The target was a bacterial polymerase beta nucleotidyltransferase domain-containing protein.

Target sequence: MPKNGATAFGLSDDTWLQIRQTLAQYPQIEQAILYGSRAKGNYKPGSDIDLTLKGAQLDMGLLGDIEQSLDDLLLPYEIDLSLYAQLNHAELTDHIDRVGQVIYQR

Starting antibody Fv, numbered sequentially along each chain: VH: EVQLVESGGGLVKPGGSLRLSCAASGFTFSSYTMHWVRQTPEKRLEWVATIQSPLLNTYFPDSVKGRFTISRDNAKNSLYLQMNSLRAEDTAVYYCARLSKRGRGIISYFLDVWGQGTTVTVSS VL: DIVMTQTPLSLSVTPGQPASISCKSSQRFLEDGVEPFLNWYLQKPGQSPQLLIYYISNRASGVPDRFSGSGSGTDFTLKISRVEAEDVGVYYCMQILRTRLTFGGGTKVEIK

Structure prediction before any mutation:
Amino acid sequence: MPKNGATAFGLSDDTWLQIRQTLAQYPQIEQAILYGSRAKGNYKPGSDIDLTLKGAQLDMGLLGDIEQSLDDLLLPYEIDLSLYAQLNHAELTDHIDRVGQVIYQR
Amino acid sequence: EVQLVESGGGLVKPGGSLRLSCAASGFTFSSYTMHWVRQTPEKRLEWVATIQSPLLNTYFPDSVKGRFTISRDNAKNSLYLQMNSLRAEDTAVYYCARLSKRGRGIISYFLDVWGQGTTVTVSS
Amino acid sequence: DIVMTQTPLSLSVTPGQPASISCKSSQRFLEDGVEPFLNWYLQKPGQSPQLLIYYISNRASGVPDRFSGSGSGTDFTLKISRVEAEDVGVYYCMQILRTRLTFGGGTKVEIK
């Protein structure tokens, strides 16, 4: 969980609330994990929000729906969304496992 | 061709109700957030309702919140505005409009497609 | 609530001369120095509004390069370098902030 405050990983509490409320409307999502520059702390203004999702019932159709619902928030950030179980690169999954921050838990 | 066509406008007395429709064609309707925007007789544009897809979340300004509801039927490519407790200041041309997103890296949002409008007159 | 103030309310322009329209927002979007989603629309007589400029300075498809947008923070400008007869109508700025859409009051452009 990101810390309470105005700038958790460079994003406001209100931005995180909107993201979490959207994710909560999909019961198939068990966890959402922030990785990349925001998780490492080397992000820039406007950096992407890199999220990967865990959940046994998630599939690519649901990923598309979740992606569209996050886009509907009209945030000024690109949200890079993936399914953890579909990631096919050991270096990426190792990075997520090392530095990833759980920002949403069902 | 991408097209939005509004209907259902008319003359109604204060306190009355009216339902507007918007028929969409030429694009995947279910992939787009849709809006209602009205234009007053003084030519001011005012946003009045938003509905998202697929979650169907809705948003309204305070001026119409509690009186207007917005809905969509994605299977019929149709958008609706239910207006209750109508007031004289609700007199306007009502447009439906599509929200589009552009770009990766630099994100932008804008209303790219508007219908022709349907006129609602609220008068004694 | 955000207020978008446009000036002037109307312009009467000799053909071929420049025009400039100001749009000011009452609130700044302060997240990470990101500029707001500020768009410009033109409504020609008898028509629906149509997109002219998106994200401050980008021309929509088919919009001539005599139209340009600029600005930052809370202050934005639309310029027409050489006004033509087809440019008459009402110009609106619009800002999207979160789920709210706010239009400016409009600027009527006429030919002298």

All structures and binding changes described here were computed from modelled interfaces, not measured.

The first step changed heavy Leu55 to Ile and light Ile96 to Val. The leucine had rested against target Gln25, Tyr26 and Ser69, while the isoleucine grazed target Leu74. The predicted verdict was weaker binding, and the starting design remained the current lead. Light Val96 now met target Leu74, but heavy Ile55 kept only target Tyr26, suggesting that branching near the backbone fitted this patch poorly.

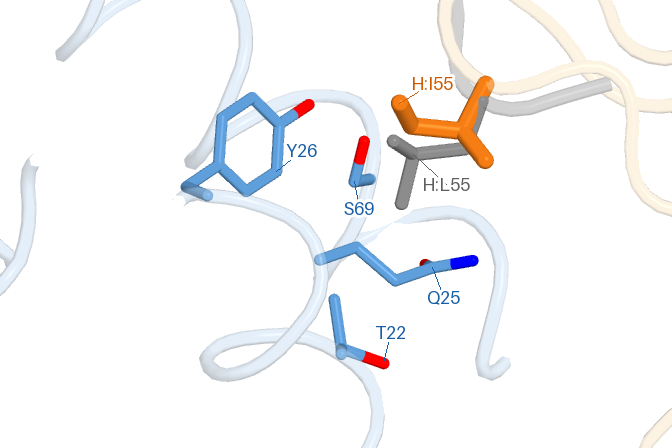
Heavy Leu55 to Ile beside target Gln25, Tyr26 and Ser69, with the old side chain gray, the new one orange and target residues blue. Each close-up shows one of several predicted models, with close polar atoms joined by dashes; a bond that most other predictions lack is treated as absent in the text.

The next step combined heavy Leu55 to Tyr with light Val34 to Pro, replacing the same leucine and a valine that touched target Pro76. The pair was predicted to be a severe setback. No reliable pose emerged, so neither the bulky ring nor the rigid proline could be singled out.

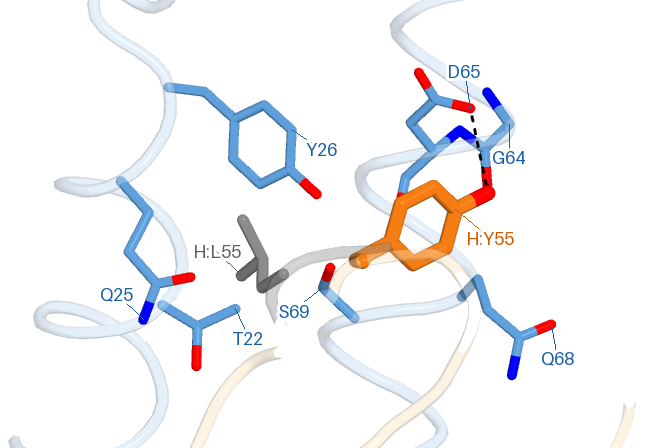
Heavy Leu55 to Tyr near target Gln25, Tyr26, Gln68 and Ser69.

Heavy Gln52 to Asn came with heavy Arg104 to His. The glutamine had hydrogen-bonded to the backbone of target Asp72, and the arginine had formed salt bridges with target Glu78 and Asp80. With both in place, modelled binding stayed about level, and neither was kept. Heavy Asn52 still touched target Asp72, and heavy His104 bonded through its backbone to target Glu78. The salt bridges seemed dispensable.

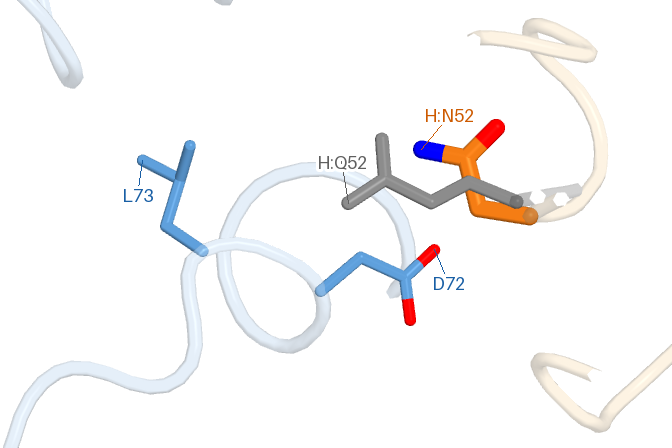
Heavy Gln52 to Asn beside target Asp72 and Leu73.

Heavy Ser53 to Thr and heavy Leu99 to Met followed. The serine's backbone had bonded to target Gln68, and the leucine had lain against target Leu74. After these substitutions, the complex showed essentially unchanged predicted binding, and the current lead stood. The threonine's backbone bonded to target Asp72 instead, while methionine preserved the nonpolar contact, apparently an even exchange.

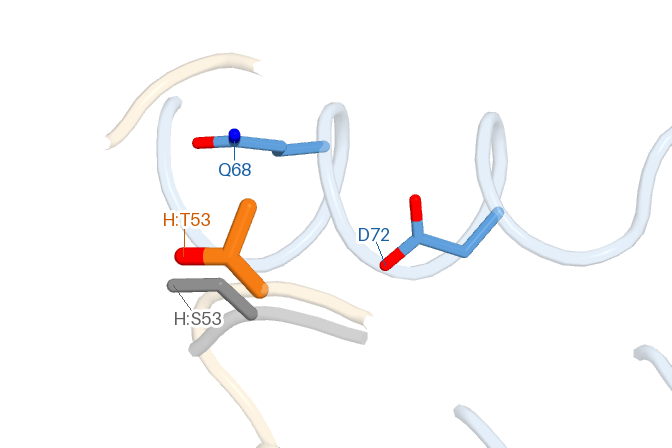
Heavy Ser53 to Thr beside target Gln68 and Asp72.

Heavy Leu55 to Val, at the patch around target Tyr26, was paired with heavy Tyr109 to Phe. The heavy-chain tyrosine had touched target Leu74 and bonded to the backbone of target Asp71. The computed verdict was much weaker binding, and the pair was dropped. No trustworthy pose was found; valine may have lacked leucine's reach, but its effect was not isolated.

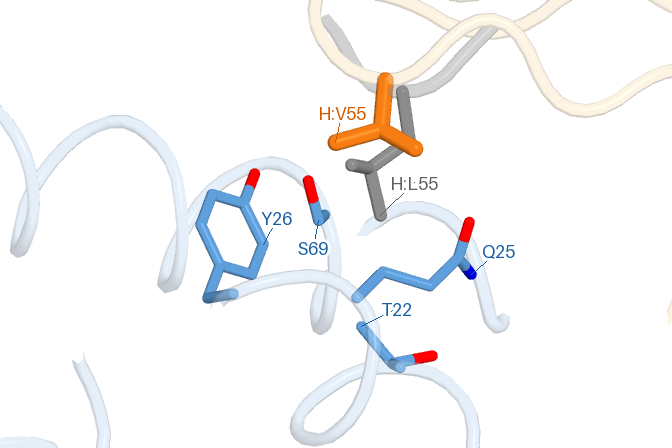
Heavy Leu55 to Val, laid onto the earlier design's pose, near target Gln25, Tyr26 and Ser69.

Light Asp32 to Lys and light Val34 to Tyr replaced a glancing contact with target Pro45 and a firmer one with target Pro76. The pair was predicted to be a wash and was set aside. The lysine found no stable partner. The tyrosine covered target Pro76 and Tyr77 and bonded to the backbone of target Gly46, but light Phe29 lost its contact with target Pro76, perhaps offsetting the gain.

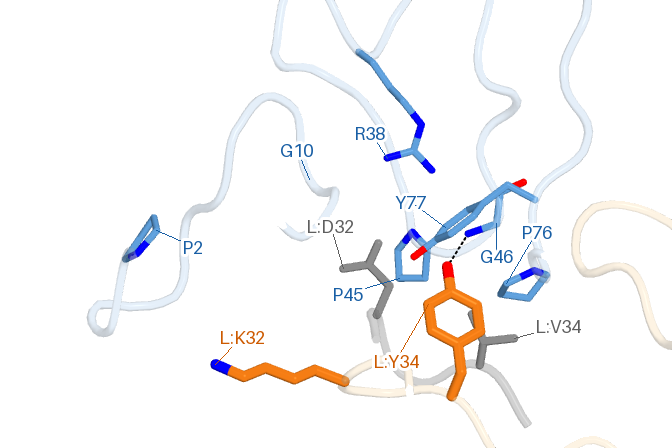
Light Val34 to Tyr and light Asp32 to Lys near target Pro45, Gly46, Pro76 and Tyr77.

Next came light Phe29 to Val and light Arg98 to Ser. The phenylalanine had leaned on target Pro76, and the arginine had paired with target Asp14. With these in place, computed binding held roughly steady, and the current lead was retained. Valine made no lasting contact, while serine hydrogen-bonded to target Gln18. Neither original interaction appeared essential.

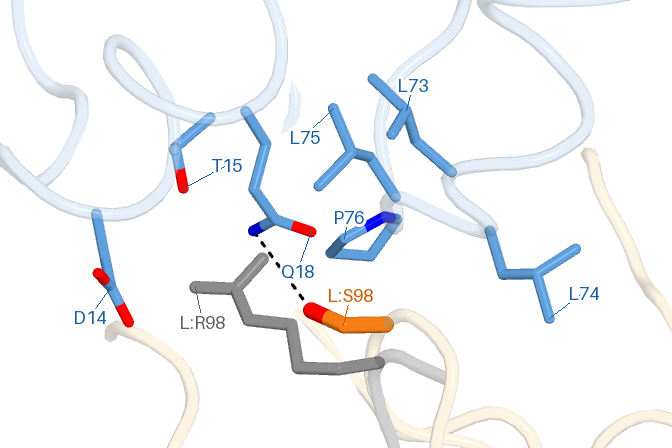
Light Arg98 to Ser near target Asp14, Thr15 and Gln18.

Heavy Tyr109 to Val was combined with light Val34 to Leu. The tyrosine had engaged target Asp71 and Leu74, and the light-chain valine only target Pro76. Following this step, the complex showed improved predicted binding, and the variant became the current lead. Heavy Val109 retained target Leu74 without the hydrogen bond, and light Leu34 spread across target Gly46, Pro76 and Tyr77. Heavy Arg102 also reached target Leu74. Broader packing plausibly helped, though neither substitution could be credited alone.

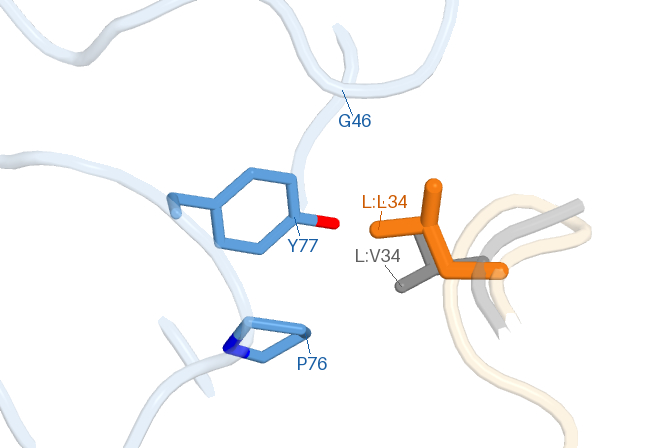
Light Val34 to Leu beside target Gly46, Pro76 and Tyr77.

Heavy Leu56 to Lys and heavy Ile107 to Leu altered two residues with no persistent target contact in the current lead. The predicted verdict was little change in binding, and neither was adopted. The lysine stayed unengaged, while heavy Leu107 settled on target Pro76 and Tyr77. The contacts did not explain why this brought no benefit.

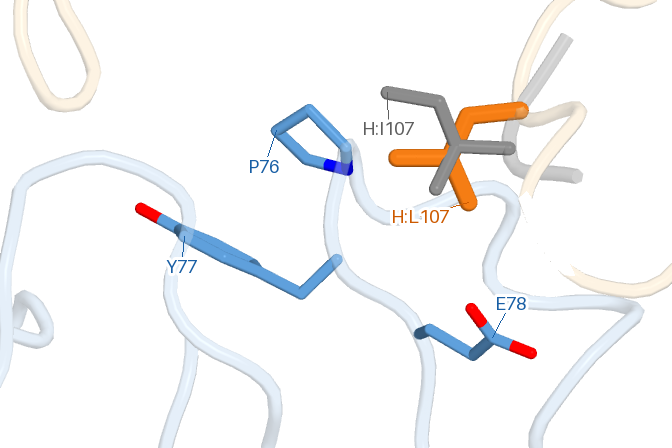
Heavy Ile107 to Leu near target Pro76, Tyr77 and Glu78.

Heavy Thr33 to Ile was tried alone, replacing a hydrogen-bond partner of target Asp72. The substitution was predicted to be an improvement and was carried forward. Isoleucine packed against both target Asp72 and Leu74, while the backbone of heavy Ser53 picked up a bond to that aspartate. Covering the target leucine, with the aspartate satisfied elsewhere, was probably worth more than the lost hydroxyl.

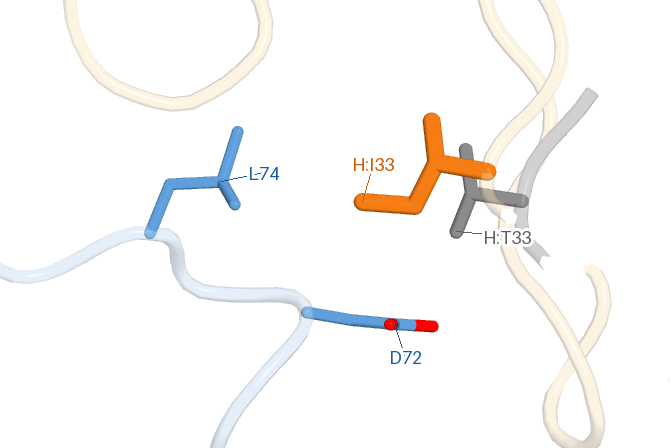
Heavy Thr33 to Ile beside target Asp72 and Leu74.

Heavy Leu99 to Gly accompanied light Glu31 to Arg. The leucine had contacted target Leu74; the glutamate had bonded to target Thr15 and lain against target Pro76 and Tyr77. With both in place, modelled binding fell sharply, and the pair was rejected. The pose was too uncertain to interpret, although glycine would be expected to leave a packing gap and loosen its loop, and arginine reversed a charge.

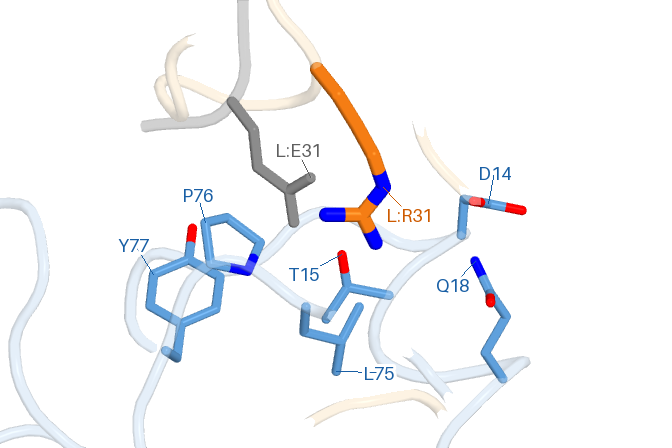
Light Glu31 to Arg, laid onto the earlier design's pose, near target Thr15, Pro76 and Tyr77.

Heavy Leu55 to Asn and light Ile96 to Val revisited the packing on target Gln25, Tyr26 and Ser69 and the faint contact with target Leu74. Afterwards, the complex showed greatly impaired predicted binding, and the current lead stood. The valine's contact remained marginal, while asparagine only brushed target Ser69 and Asp72. A short, polar amide was probably a poor replacement for leucine's nonpolar surface.

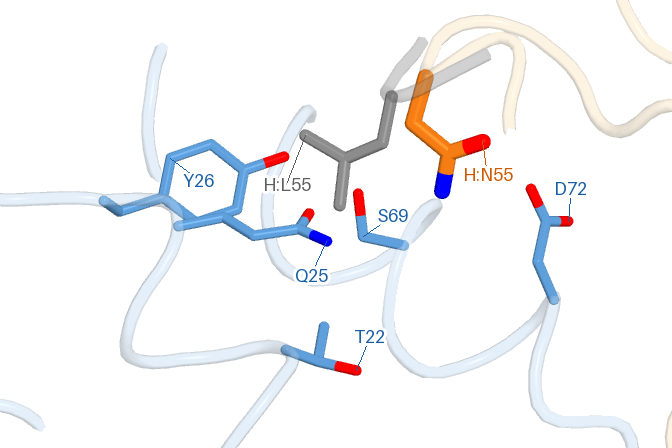
Heavy Leu55 to Asn near target Gln25, Tyr26, Ser69 and Asp72.

Light Thr99 to Asn changed a residue that had scarcely reached target Asp72. The computed verdict was stronger binding, and the substitution joined the current lead. Asparagine hydrogen-bonded to that aspartate's backbone, presumably because its amide reached farther than threonine's hydroxyl. Heavy Arg102 also gained a bond to the backbone of target Asp71.

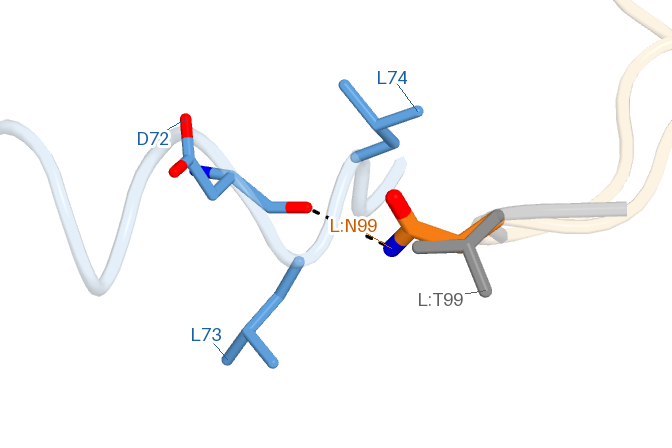
Light Thr99 to Asn beside target Asp72, Leu73 and Leu74.

Heavy Ile33 to Lys was coupled with heavy Arg104 to Asn. The isoleucine had covered target Asp72 and Leu74, whereas the arginine by now only skimmed target Glu78. The pair was predicted to be a major setback and was discarded. Lysine bonded to the backbone of target Asp72 but gave up the packing, and heavy Gln52 lost its own bond there. Since the asparagine's contact stayed peripheral, the lysine was the likelier cause.

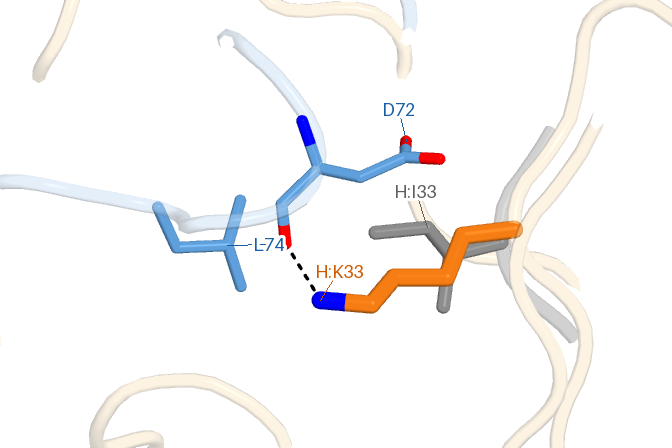
Heavy Ile33 to Lys beside target Asp72 and Leu74.

Heavy Pro54 to Gly came with heavy Lys101 to Arg. The proline had sat against target Asp65 and Gln68, and the lysine had only grazed target Gln68 and Asp71. With both in place, predicted binding rose, and both were kept. The glycine's backbone bonded to target Asp72, and the heavy Ser53 side chain to target Gln68 and Asp72, although two backbone bonds to that glutamine disappeared. Arginine formed a salt bridge with target Asp71 and bonded to the backbone of target Tyr77. Glycine's free backbone NH, which proline lacks, and arginine's multiple donors may both have contributed.

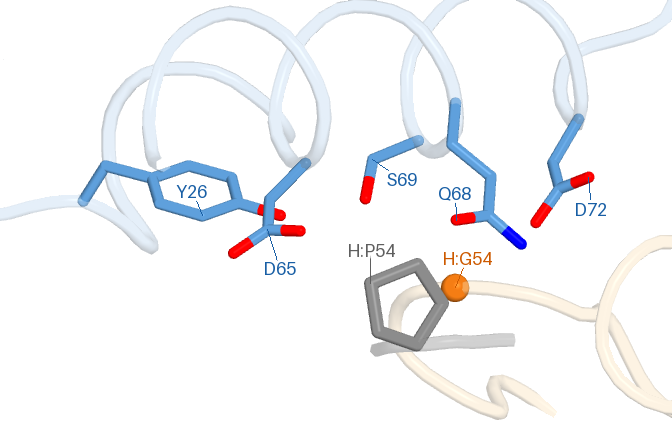
Heavy Pro54 to Gly near target Asp65, Gln68 and Asp72.

Heavy Arg101 to Asn and light Glu31 to Phe replaced that arginine and the glutamate contacting target Thr15, Pro76 and Tyr77. Following these substitutions, the complex showed about the same computed binding, and neither was retained. Asparagine disengaged, but heavy Arg102 took over the salt bridge to target Asp71, and phenylalanine lay across target Leu75, Pro76 and Tyr77. These gains plausibly balanced the losses, which included the contacts of heavy Ile107.

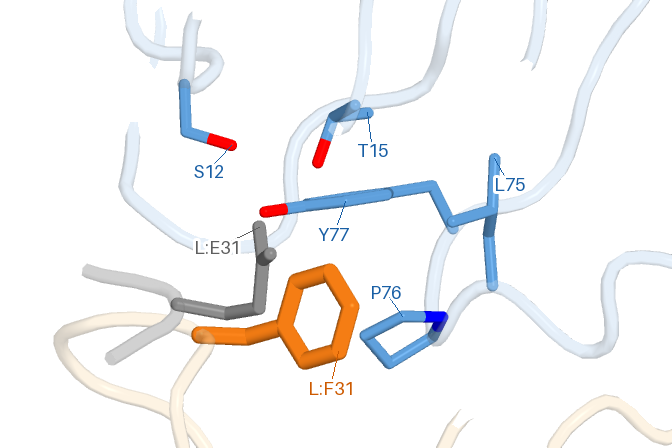
Light Glu31 to Phe near target Thr15, Leu75, Pro76 and Tyr77.

The best design carried heavy Thr33 to Ile, Pro54 to Gly, Lys101 to Arg and Tyr109 to Val, with light Val34 to Leu and Thr99 to Asn. It was predicted to bind far better than the starting Fv, with a confidently modelled interface.

Final sequence: VH: EVQLVESGGGLVKPGGSLRLSCAASGFTFSSYIMHWVRQTPEKRLEWVATIQSGLLNTYFPDSVKGRFTISRDNAKNSLYLQMNSLRAEDTAVYYCARLSRRGRGIISVFLDVWGQGTTVTVSS VL: DIVMTQTPLSLSVTPGQPASISCKSSQRFLEDGLEPFLNWYLQKPGQSPQLLIYYISNRASGVPDRFSGSGSGTDFTLKISRVEAEDVGVYYCMQILRNRLTFGGGTKVEIK

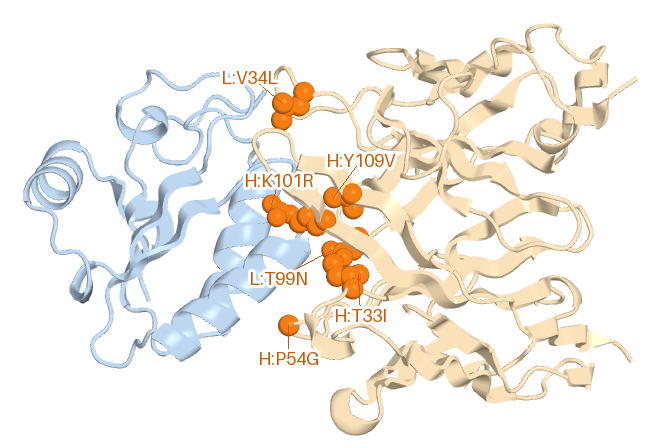
The whole final complex, with the target pale blue, the binder pale orange and side chains that differ from the start as orange spheres.

The predictions favored a binder centred on the target stretch from Asp71 to Tyr77. Its nonpolar part suited aliphatic side chains: heavy Ile33, Leu99 and Val109 around target Leu74, and light Leu34 over target Pro76 and Tyr77. Target Asp72 suited neutral hydrogen-bonding groups, supplied by heavy Gln52, Ser53 and the Gly54 backbone and by light Asn99, while target Asp71 paired with a heavy-chain arginine. Against target Gln25, Tyr26 and Ser69, heavy Leu55 appeared worth preserving, since every variant replacing it fared worse, though each carried a second substitution.

With the same caveat, the predictions disfavored lysine at heavy position 33 despite the nearby acid, proline at light position 34, and glycine at heavy position 99 combined with arginine at light position 31. The salt bridges to target Asp14 and Asp80 seemed to matter less than close packing and well-placed hydrogen bonds at the centre.